# Shaping an antibody Fv against a Psychromonas DUF484 family protein

A phenylalanine sits in a strand of this target, a DUF484 family protein from Psychromonas, with aspartates just before it and a glutamine a little farther along. The binder is an antibody Fv directed at that surface. All structures and binding outcomes here come from computation, and none has been measured.

Target: MKQNIETLLTLVAEANDGFTQTHLNLSTVVGLLEKNLQGSNAVTVDNLQKEKRLMFIILNAHPDMVGIGVGKTGTDDFDFIAQYPLLALSAKLILTLMTEHLLN

Starting design: VH: EVKLVESGPELKKPGETVKISCKASGFTYDDADMNWVKQAPGKGLKWMGWILLDYGVPTYADDFKGRFAFSLETSASTAYLQINNLKNEDTATYFCARDGKNSVSFGYWGQGTTLTVSS VL: DIVMTQAPATLSVTPGDRVSLSCRASQSIYRNVYWYQQKSHESPRLLLKYVSTLESGIPSRFSGSGSGSDFTLTINSVEPEDVGMYYCQNVFFIVYTFGGGTKLEIK

Predicted structure:
């Protein structure tokens, strides 16, 4: 469980490195939210210029699944848009999600 | 044209097994899930669970853990609902539902498969 | 699992009435609620996403409001073709439970 969130954070950080190298030094911030709603942990990526947030959410009750949320930086509200098995996530998939949801 | 087409009506006896199919056509995105929804005669919609279309990983609602199995035949663009050890309470219409792009909305529904379980 | 509770069970109205259908979640789901319509002998149809976002092709007389755990579907001026069942659905995290439904009928 703690190991799963650390694995997710590593993947998101790797994807963020690729994202920032291709997008002219956009100000993105990777963060960790612990003790989130419903006993969950989340890794966040915020595009500070666009005020957009991408969330990767692991519920304690479903530790092998990652939920994907999109929202606005600095708010608690988000749209839950997808889920994947943790084992199916890669830095490449995460970079694809960042490109789709953080650039507009 | 985007649509979901389910298999035809089923009449079964208690203890038997049924396998309902849901064939998708016209979809260009595979990052969605396929959801199954039960509606007993005269009753409301009851979400049964989903299966990820690109990974084949199912999730079941609590009331549908056990006798129910979701599966995929990706080469045929078809999802399946199998119900084992049928009971009279399984008499219902079963819908498949999914979205065309994101994985959480039920924008497209099958026409429903009516299952009758009687002795 | 999150429980969605709808009220009233049945709502009898006159065409032209403004009506409101209630949906309550057993815990906060922020804005992660959808609304569906099901007419007799038909498959359900998606009306609203994320509280208030109208699905393409849905008439503007349908609107939604609420946040957290209390949500409302409003039909500004009911038309005879609006008769049927209305369901709210939780779309927050992995489990997507439906409410029990509200039947809308014409007096």
């Amino acid at each position: 469980m703690k190991q799963n969130i650390e694995t997710l954070l590593t993947l998101v950080a790797e994807a963020n490195d690729g994202f920032t190298q291709t997008h002219l030094n956009l100000s993105t911030v990777v963060g960790l939210l612990e003790k989130n709603l419903q006993g969950s942990n989340a890794v966040t990526v915020d595009n500070l210029q666009k005020e957009k947030r991408l969330m990767f959410i692991i519920l304690n009750a479903h530790p092998d699944m990652v939920g994907i949320g999109v929202g606005k930086t600095g708010t608690d509200d988000f749209d839950f848009i997808a889920q994947y098995p943790l084992l199916a996530l890669s830095a490449k998939l995460i970079l694809t999600l960042m490109t789709e949801h953080l650039l507009n | 044209e985007v649509k979901l087409v389910e298999s035809g009506p089923e009449l079964k006896k208690p203890g038997e097994t049924v396998k309902i199919s849901c064939k998708a056509s016209g979809f260009t995105y595979d990052d969605a899930d396929m959801n199954w929804v039960k509606q007993a005669p005269g009753k409301g919609l009851k979400w049964m669970g989903w299966i990820l279309l690109d990974y084949g990983v199912p999730t079941y609602a609590d009331d549908f853990k056990g006798r129910f199995a979701f599966s995929l035949e990706t080469s045929a663009s078809t999802a399946y609902l199998q119900i084992n050890n049928l009971k009279n309470e399984d008499t219902a219409t079963y819908f498949c539902a999914r979205d065309g792009k994101n994985s959480v909305s039920f924008g497209y529904w099958g026409q429903g498969t009516t299952l009758t379980v009687s002795s | 699992d999150i429980v969605m509770t709808q009220a009233p069970a049945t709502l009898s109205v006159t065409p032209g009435d403004r009506v409101s259908l209630s949906c309550r979640a057993s815990q906060s789901i922020y804005r992660n609620v959808y609304w569906y319509q099901q007419k007799s002998h038909e498959s359900p149809r998606l009306l609203l996403k994320y509280v208030s976002t109208l699905e393409s092709g849905i008439p503007s007389r349908f609107s939604g409001s609420g946040s957290g755990s209390d949500f409302t579907l409003t039909i500004n001026s009911v038309e005879p073709e609006d008769v049927g069942m209305y369901y709210c659905q939780n779309v927050f995290f992995i489990v997507y439970t439906f409410g029990g439904g509200t039947k809308l009928e014409i007096k």

Binder residues carry H: for the heavy chain or L: for the light chain, and target residues have no prefix. Numbering runs sequentially along each chain and follows no antibody scheme. Each step mutates the best design so far and is compared with it.

## Step 1: L:Y30L

In CDR-L1, L:Y30 lies against the target loop residues L37, D76, D77 and F78. With leucine in its place, predicted binding is unchanged, and the starting design stays.

Leucine keeps D77 and F78, while the neighboring L:R31 loses its salt bridge to D77. The aromatic ring appears dispensable here.

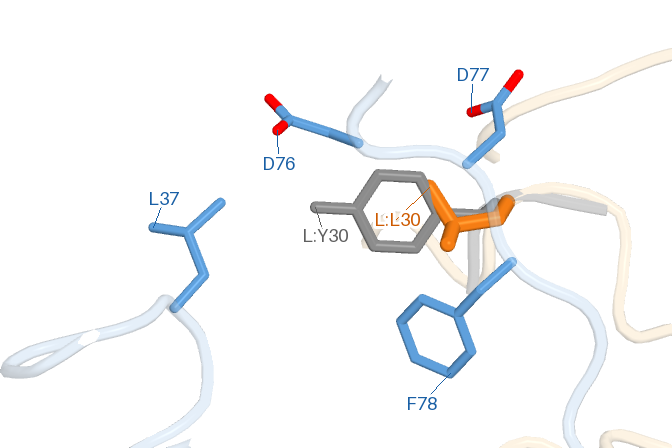
L:Y30L beside L37, D76, D77 and F78, with the old side chain gray, the new one orange and the target blue. Only one of the repeated predictions is pictured each time, with dashes for its possible hydrogen bonds; some don't hold up in repeat predictions, and the text doesn't count them.

## Step 2: H:Y55E + H:S103R + L:F92S + L:F93N

H:Y55 in CDR-H2 rests on Y84, P85 and A88, and H:S103 in CDR-H3 shares a backbone hydrogen bond with I81. In CDR-L3, L:F92 covers L37, Q38 and F78, and L:F93 covers I57, L59 and F80. The result is a large predicted loss, and the set is dropped.

The variant cannot be placed reliably on the target. Trading three aromatic residues for polar ones plausibly strips away hydrophobic contact, though no single mutation can be blamed.

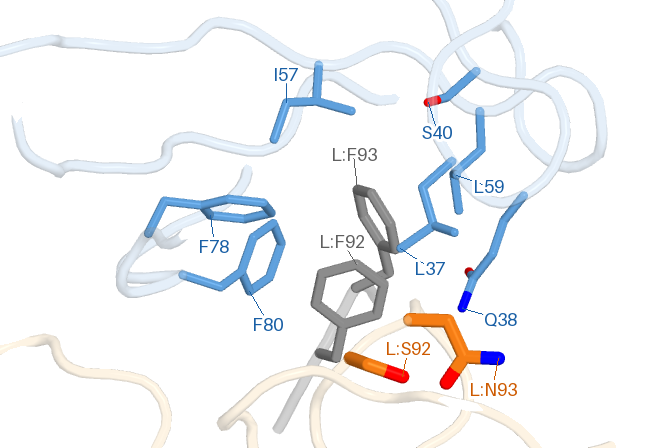
L:F92S and L:F93N, laid onto the earlier design's pose, near L37, Q38, I57, L59, F78 and F80.

## Step 3: H:S103T

Threonine adds a methyl group to H:S103, whose backbone bonds to I81. Predicted binding stays about the same, so serine is retained.

H:T103 only grazes I81. H:N102 gains a hydrogen bond to Y84 and L:R31 loses its bridge to D77, changes that may roughly cancel.

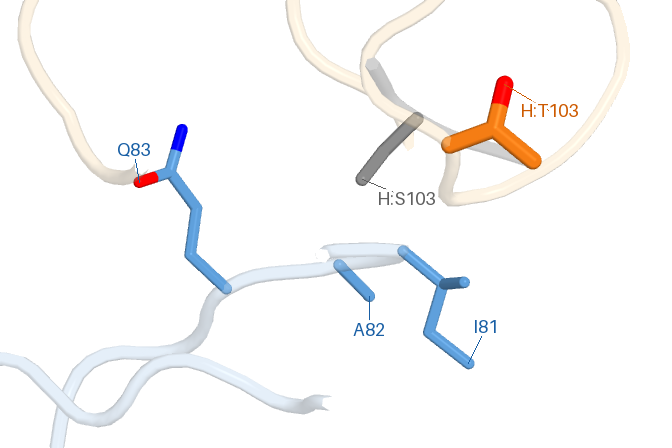
H:S103T beside I81, A82 and Q83.

## Step 4: H:S103Y + L:F93L

A large ring replaces the serine next to I81, and leucine replaces the phenylalanine on I57, L59 and F80. This pair is predicted to weaken binding severely and is set aside.

No dependable bound structure emerges. Tyrosine might crowd the target strand, but its effect cannot be separated from that of leucine.

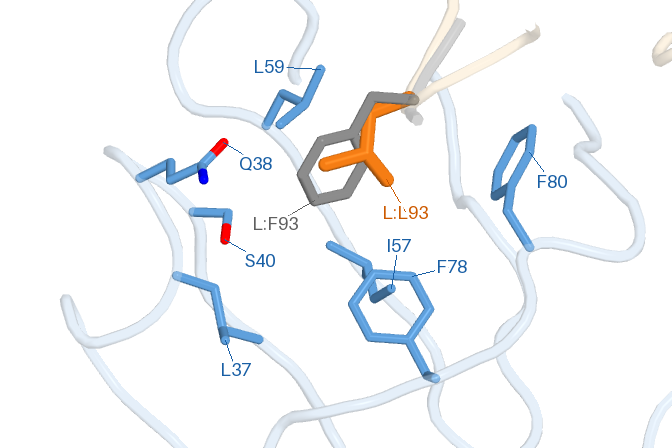
L:F93L near I57, L59, F78 and F80.

## Step 5: L:Y30N + L:Y50R

L:Y30 covers the loop around D77, while L:Y50 in CDR-L2 touches D79 and hydrogen-bonds to the F80 backbone. Predicted binding is greatly reduced, and both tyrosines remain.

The binding geometry is again uncertain. Arginine might seem a natural partner for the aspartates, but any attraction apparently fails to make up for replacing both rings.

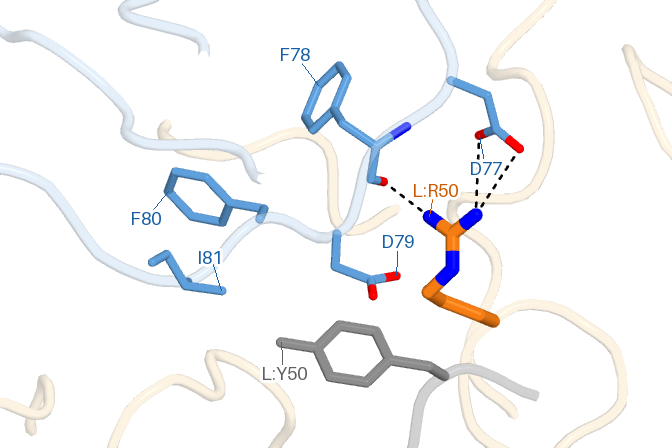
L:Y50R near D77, F78, D79, F80 and I81.

## Step 6: H:D33Q + H:V104P + L:Y50H + L:I94V

H:D33 in CDR-H1 hydrogen-bonds to Q83, and H:V104 sits against F80 and I81. L:Y50 engages D79 and the F80 backbone, and L:I94 touches H62 and M65. Together the mutations give a predicted gain and become part of the best design so far.

Proline and histidine preserve their predecessors' contacts, glutamine only brushes Q83, and valine keeps H62. H:N102 now bonds to the Q83 backbone and L:N32 meets F80, while the H:Y55 contact with Y84 and the L:R31 bridge to D77 disappear. Proline may stiffen CDR-H3 in a useful shape, but the credit belongs to the whole set.

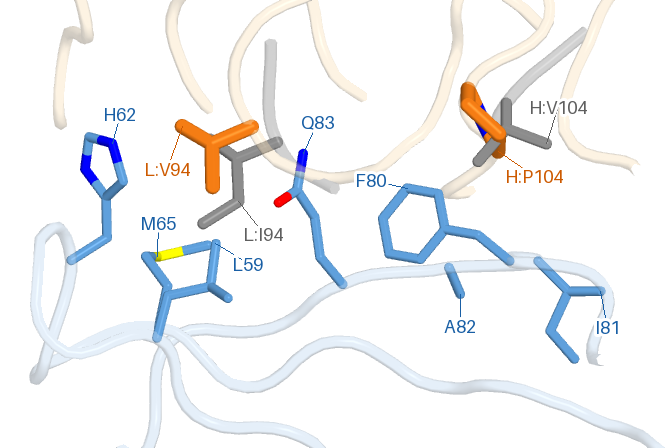
L:I94V and H:V104P near H62, M65, F80 and I81.

## Step 7: L:Y30L

The mutation from step 1 returns in the new background, where L:Y30 touches only D77. This time predicted binding is improved, and leucine is carried forward.

Leucine reaches F78 as well as D77, although L:N32 loses its packing against F80. It makes the same contacts as in step 1, so the difference may lie in the tyrosine, which here has less contact to give up.

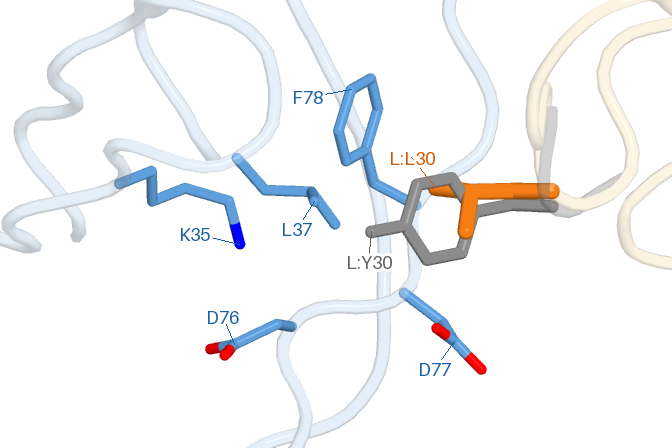
L:Y30L near L37, D76, D77 and F78.

## Step 8: L:V91Y

L:V91 in CDR-L3 makes only glancing contact with F80. Tyrosine here is predicted to diminish binding sharply and is not kept.

The ring does reach F80, and L:L30 picks up L37. However, H:P104 loses F80, and H:N102 loses Q83 and Y84. The added bulk seems to displace CDR-H3, so one new contact comes at the expense of established ones.

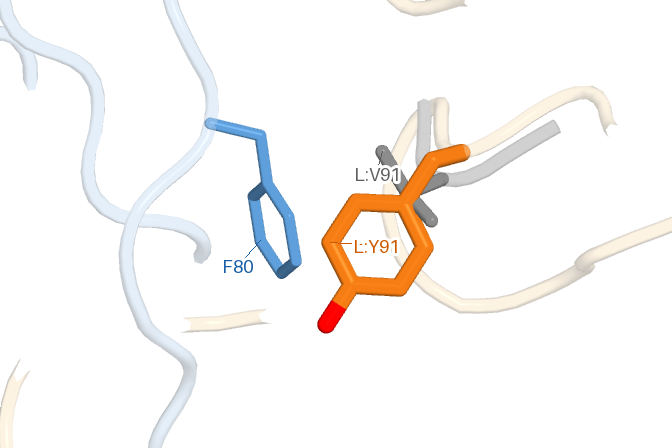
L:V91Y beside F80.

## Step 9: L:F93V

L:F93 now rests against Q38 and L59. Shrinking it to valine is predicted to strengthen binding, and the mutation is adopted.

Valine contacts L59, F78 and F80. L:L30 and L:F92 both reach L37 and the framework residue L:I2 meets Q38, though H:N102 leaves Y84. A compact hydrophobic side chain probably lets the surrounding light chain settle closer.

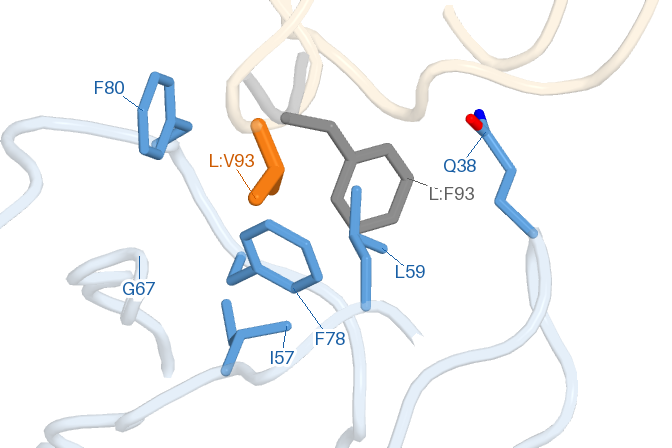
L:F93V among Q38, I57, L59, F78 and F80.

## Step 10: H:Y55L + L:V94A

H:Y55 lies over P85 and A88. L:V94 touches L59 and H62, and its backbone bonds to Q83. Making both smaller brings a large predicted loss, so neither mutation survives.

Leucine scarcely reaches P85 and A88. Alanine keeps H62 and the backbone bond but loses L59, and L:Y96 comes away from F80. Thinner packing at both sites is the likely cost.

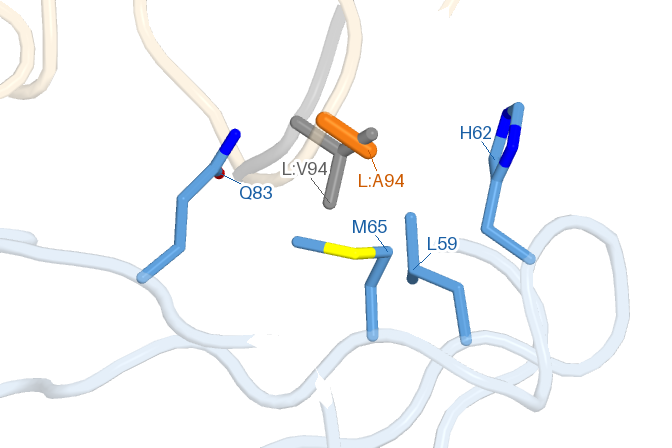
L:V94A near L59, H62, M65 and Q83.

## Step 11: H:D31N + L:I29V

Both positions are peripheral, with H:D31 in CDR-H1 just brushing Y84 and L:I29 in CDR-L1 just brushing Q38. The pair is predicted to boost binding and is carried forward.

The new residues are equally marginal, and L:R31 loses its salt bridge to D79, so the contacts do not explain the gain. Removing a negative charge near an acidic surface could help, but that mutation is not tested alone.

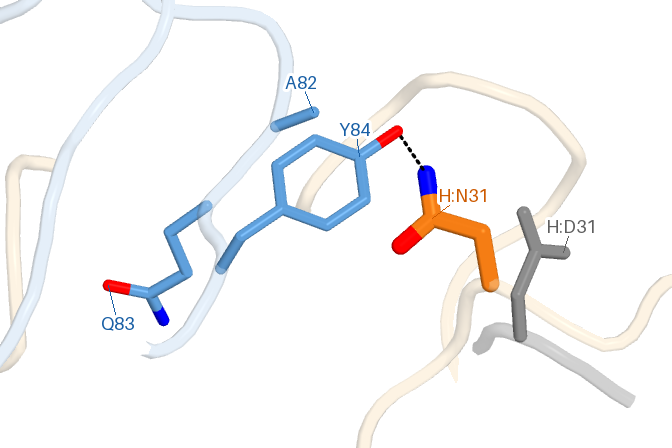
H:D31N near A82, Q83 and Y84.

## Step 12: H:L52W + H:Y55I + H:N102D + H:P104N

In CDR-H2, H:L52 touches M65 and P85, and H:Y55 touches P85 and A88. In CDR-H3, H:N102 grazes I81 and H:P104 meets F80 and I81. Predicted binding is strongly reduced, and the set is discarded.

Tryptophan spreads over Q83, Y84 and P85, and H:N104 adds A82 and a backbone bond to I81. But isoleucine hardly touches P85, H:Q33 loses its hold on Q83, and H:D102 lies near the target's E100. Charge repulsion and lost contacts plausibly outweigh the additions.

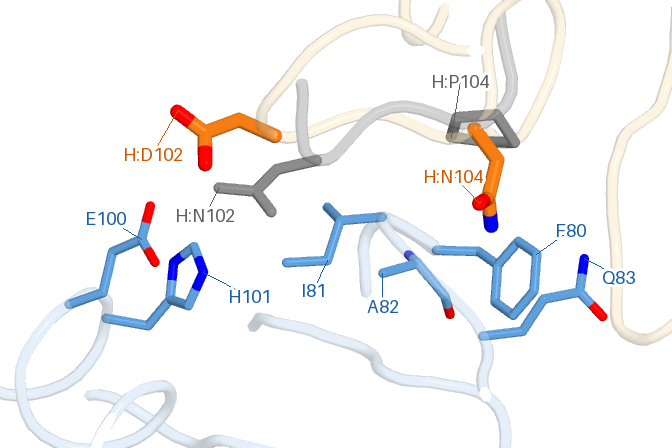
H:P104N and H:N102D near F80, I81, A82 and E100.

## Step 13: H:N102S + H:S103V + L:L30M + L:N32E

H:N102 and H:S103 both skim I81. L:L30 covers L37, D77 and F78, while L:N32 in CDR-L1 touches D79 and bonds to the F80 backbone. A large predicted loss follows, leaving the best design so far as it is.

Serine makes little contact, valine meets I81, and methionine matches leucine's contacts. Glutamate keeps the backbone bond but puts a negative charge beside D79, making it the likeliest suspect of the four.

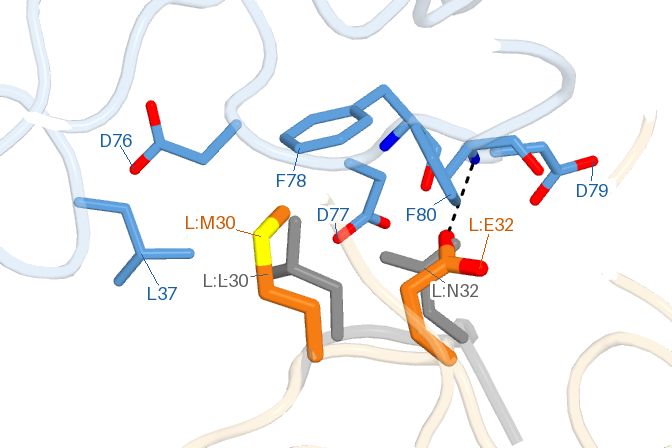
L:L30M and L:N32E near L37, D77, F78, D79 and F80.

## Step 14: H:Y55F + L:L30F + L:R31S + L:Y96S

H:Y55 covers P85 and A88, L:L30 covers L37, D77 and F78, and L:R31 lies at the fringe of D79. L:Y96 in CDR-L3 both touches F80 and hydrogen-bonds to Q83. Predicted binding is reduced, and these mutations are left behind.

H:F55 retains its partners and L:S31 stays marginal, but L:F30 loses L37 and L:S96 makes no lasting contact. H:W50 also loses Q83, and L:I2 loses Q38. Removing the tyrosine that spans F80 and Q83 probably contributes.

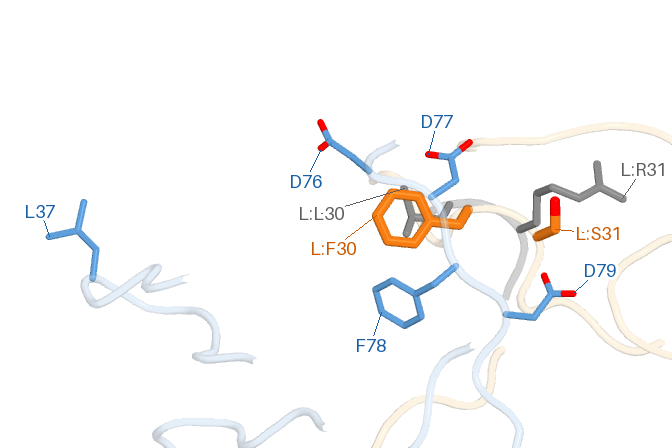
L:L30F and L:R31S near L37, D77, F78 and D79.

## Step 15: L:V91Y + L:V95I

In CDR-L3, L:V91 sits at the edge of F80 and L:V95 against H62. Enlarging both is predicted to weaken binding greatly, and the valines stay.

Tyrosine reaches F80 and isoleucine keeps H62, but L:N32 loses its bond to the F80 backbone, L:L30 loses D77, and H:W50 loses Q83. As in step 8, the tyrosine seems to disturb the surrounding interface.

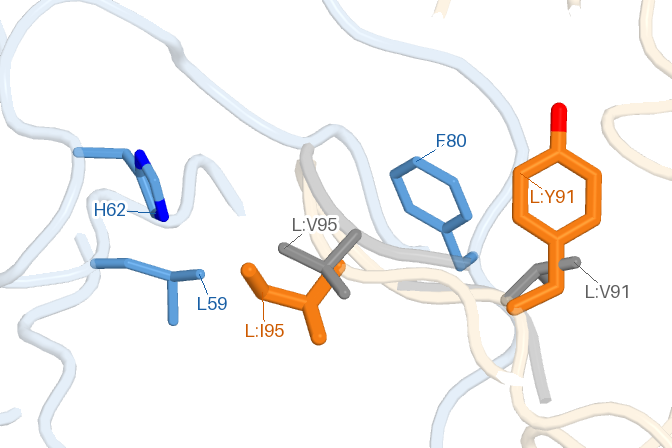
L:V91Y and L:V95I near L59, H62 and F80.

## Step 16: L:V93F

L:V93 contacts L59 and F80, and this mutation restores the original phenylalanine. The predicted loss is large, so valine remains.

Phenylalanine touches the same residues, while L:I2 loses Q38. These changes explain little of so large a drop, but the direction agrees with step 9 and suggests that the ring is too bulky for a close fit.

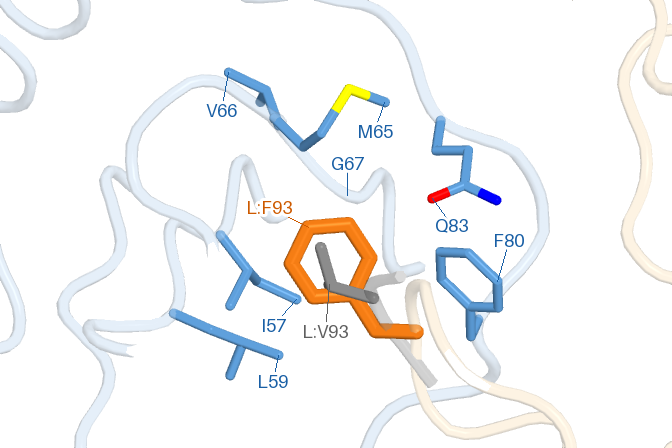
L:V93F near I57, L59, M65 and F80.

## The resulting design

The overall best design is the one from step 11, carrying H:D31N + H:D33Q + H:V104P + L:I29V + L:Y30L + L:Y50H + L:F93V + L:I94V. Its predicted binding is greatly improved over the start, and its interface is modelled with confidence.

Final design: VH: EVKLVESGPELKKPGETVKISCKASGFTYDNAQMNWVKQAPGKGLKWMGWILLDYGVPTYADDFKGRFAFSLETSASTAYLQINNLKNEDTATYFCARDGKNSPSFGYWGQGTTLTVSS VL: DIVMTQAPATLSVTPGDRVSLSCRASQSVLRNVYWYQQKSHESPRLLLKHVSTLESGIPSRFSGSGSGSDFTLTINSVEPEDVGMYYCQNVFVVVYTFGGGTKLEIK

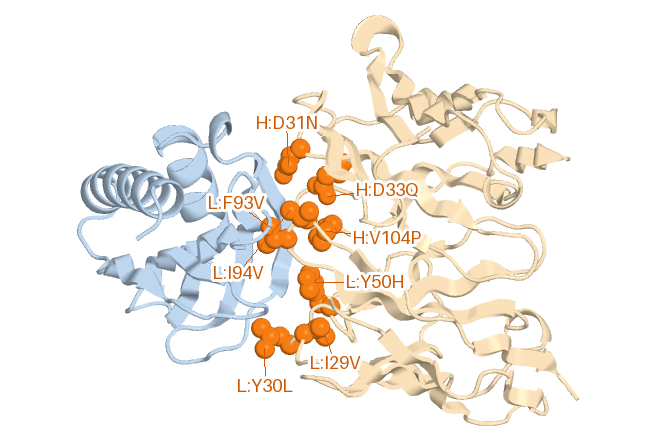
The whole final complex, with the target pale blue, the binder pale orange and the side chains that differ from the start as orange spheres.

## What this target wants

The predictions favor an interface built around F80 and Q83. Hydrophobic H:P104, L:V93 and L:Y96 surround the F80 ring, while polar L:N32 and L:H50 bond to its backbone. Q83 takes hydrogen bonds from H:Q33, L:Y96 and the L:V94 backbone, with H:W50 alongside.

Around this core, they favor leucine at L:30 and phenylalanine at L:92 for L37 and F78, valines at L:94 and L:95 for H62, and H:L52 with an aromatic H:55 over P85. Several of these preferences rest on combined mutations and are tentative. The salt bridges from L:R31 appear expendable.

The clearest things to avoid are tyrosine at L:91 and phenylalanine at L:93, where valine is predicted to bind better in each case. With less certainty, the predictions also disfavor acidic residues facing D79 or E100, and small or polar replacements for the rings at H:55, L:92 and L:96.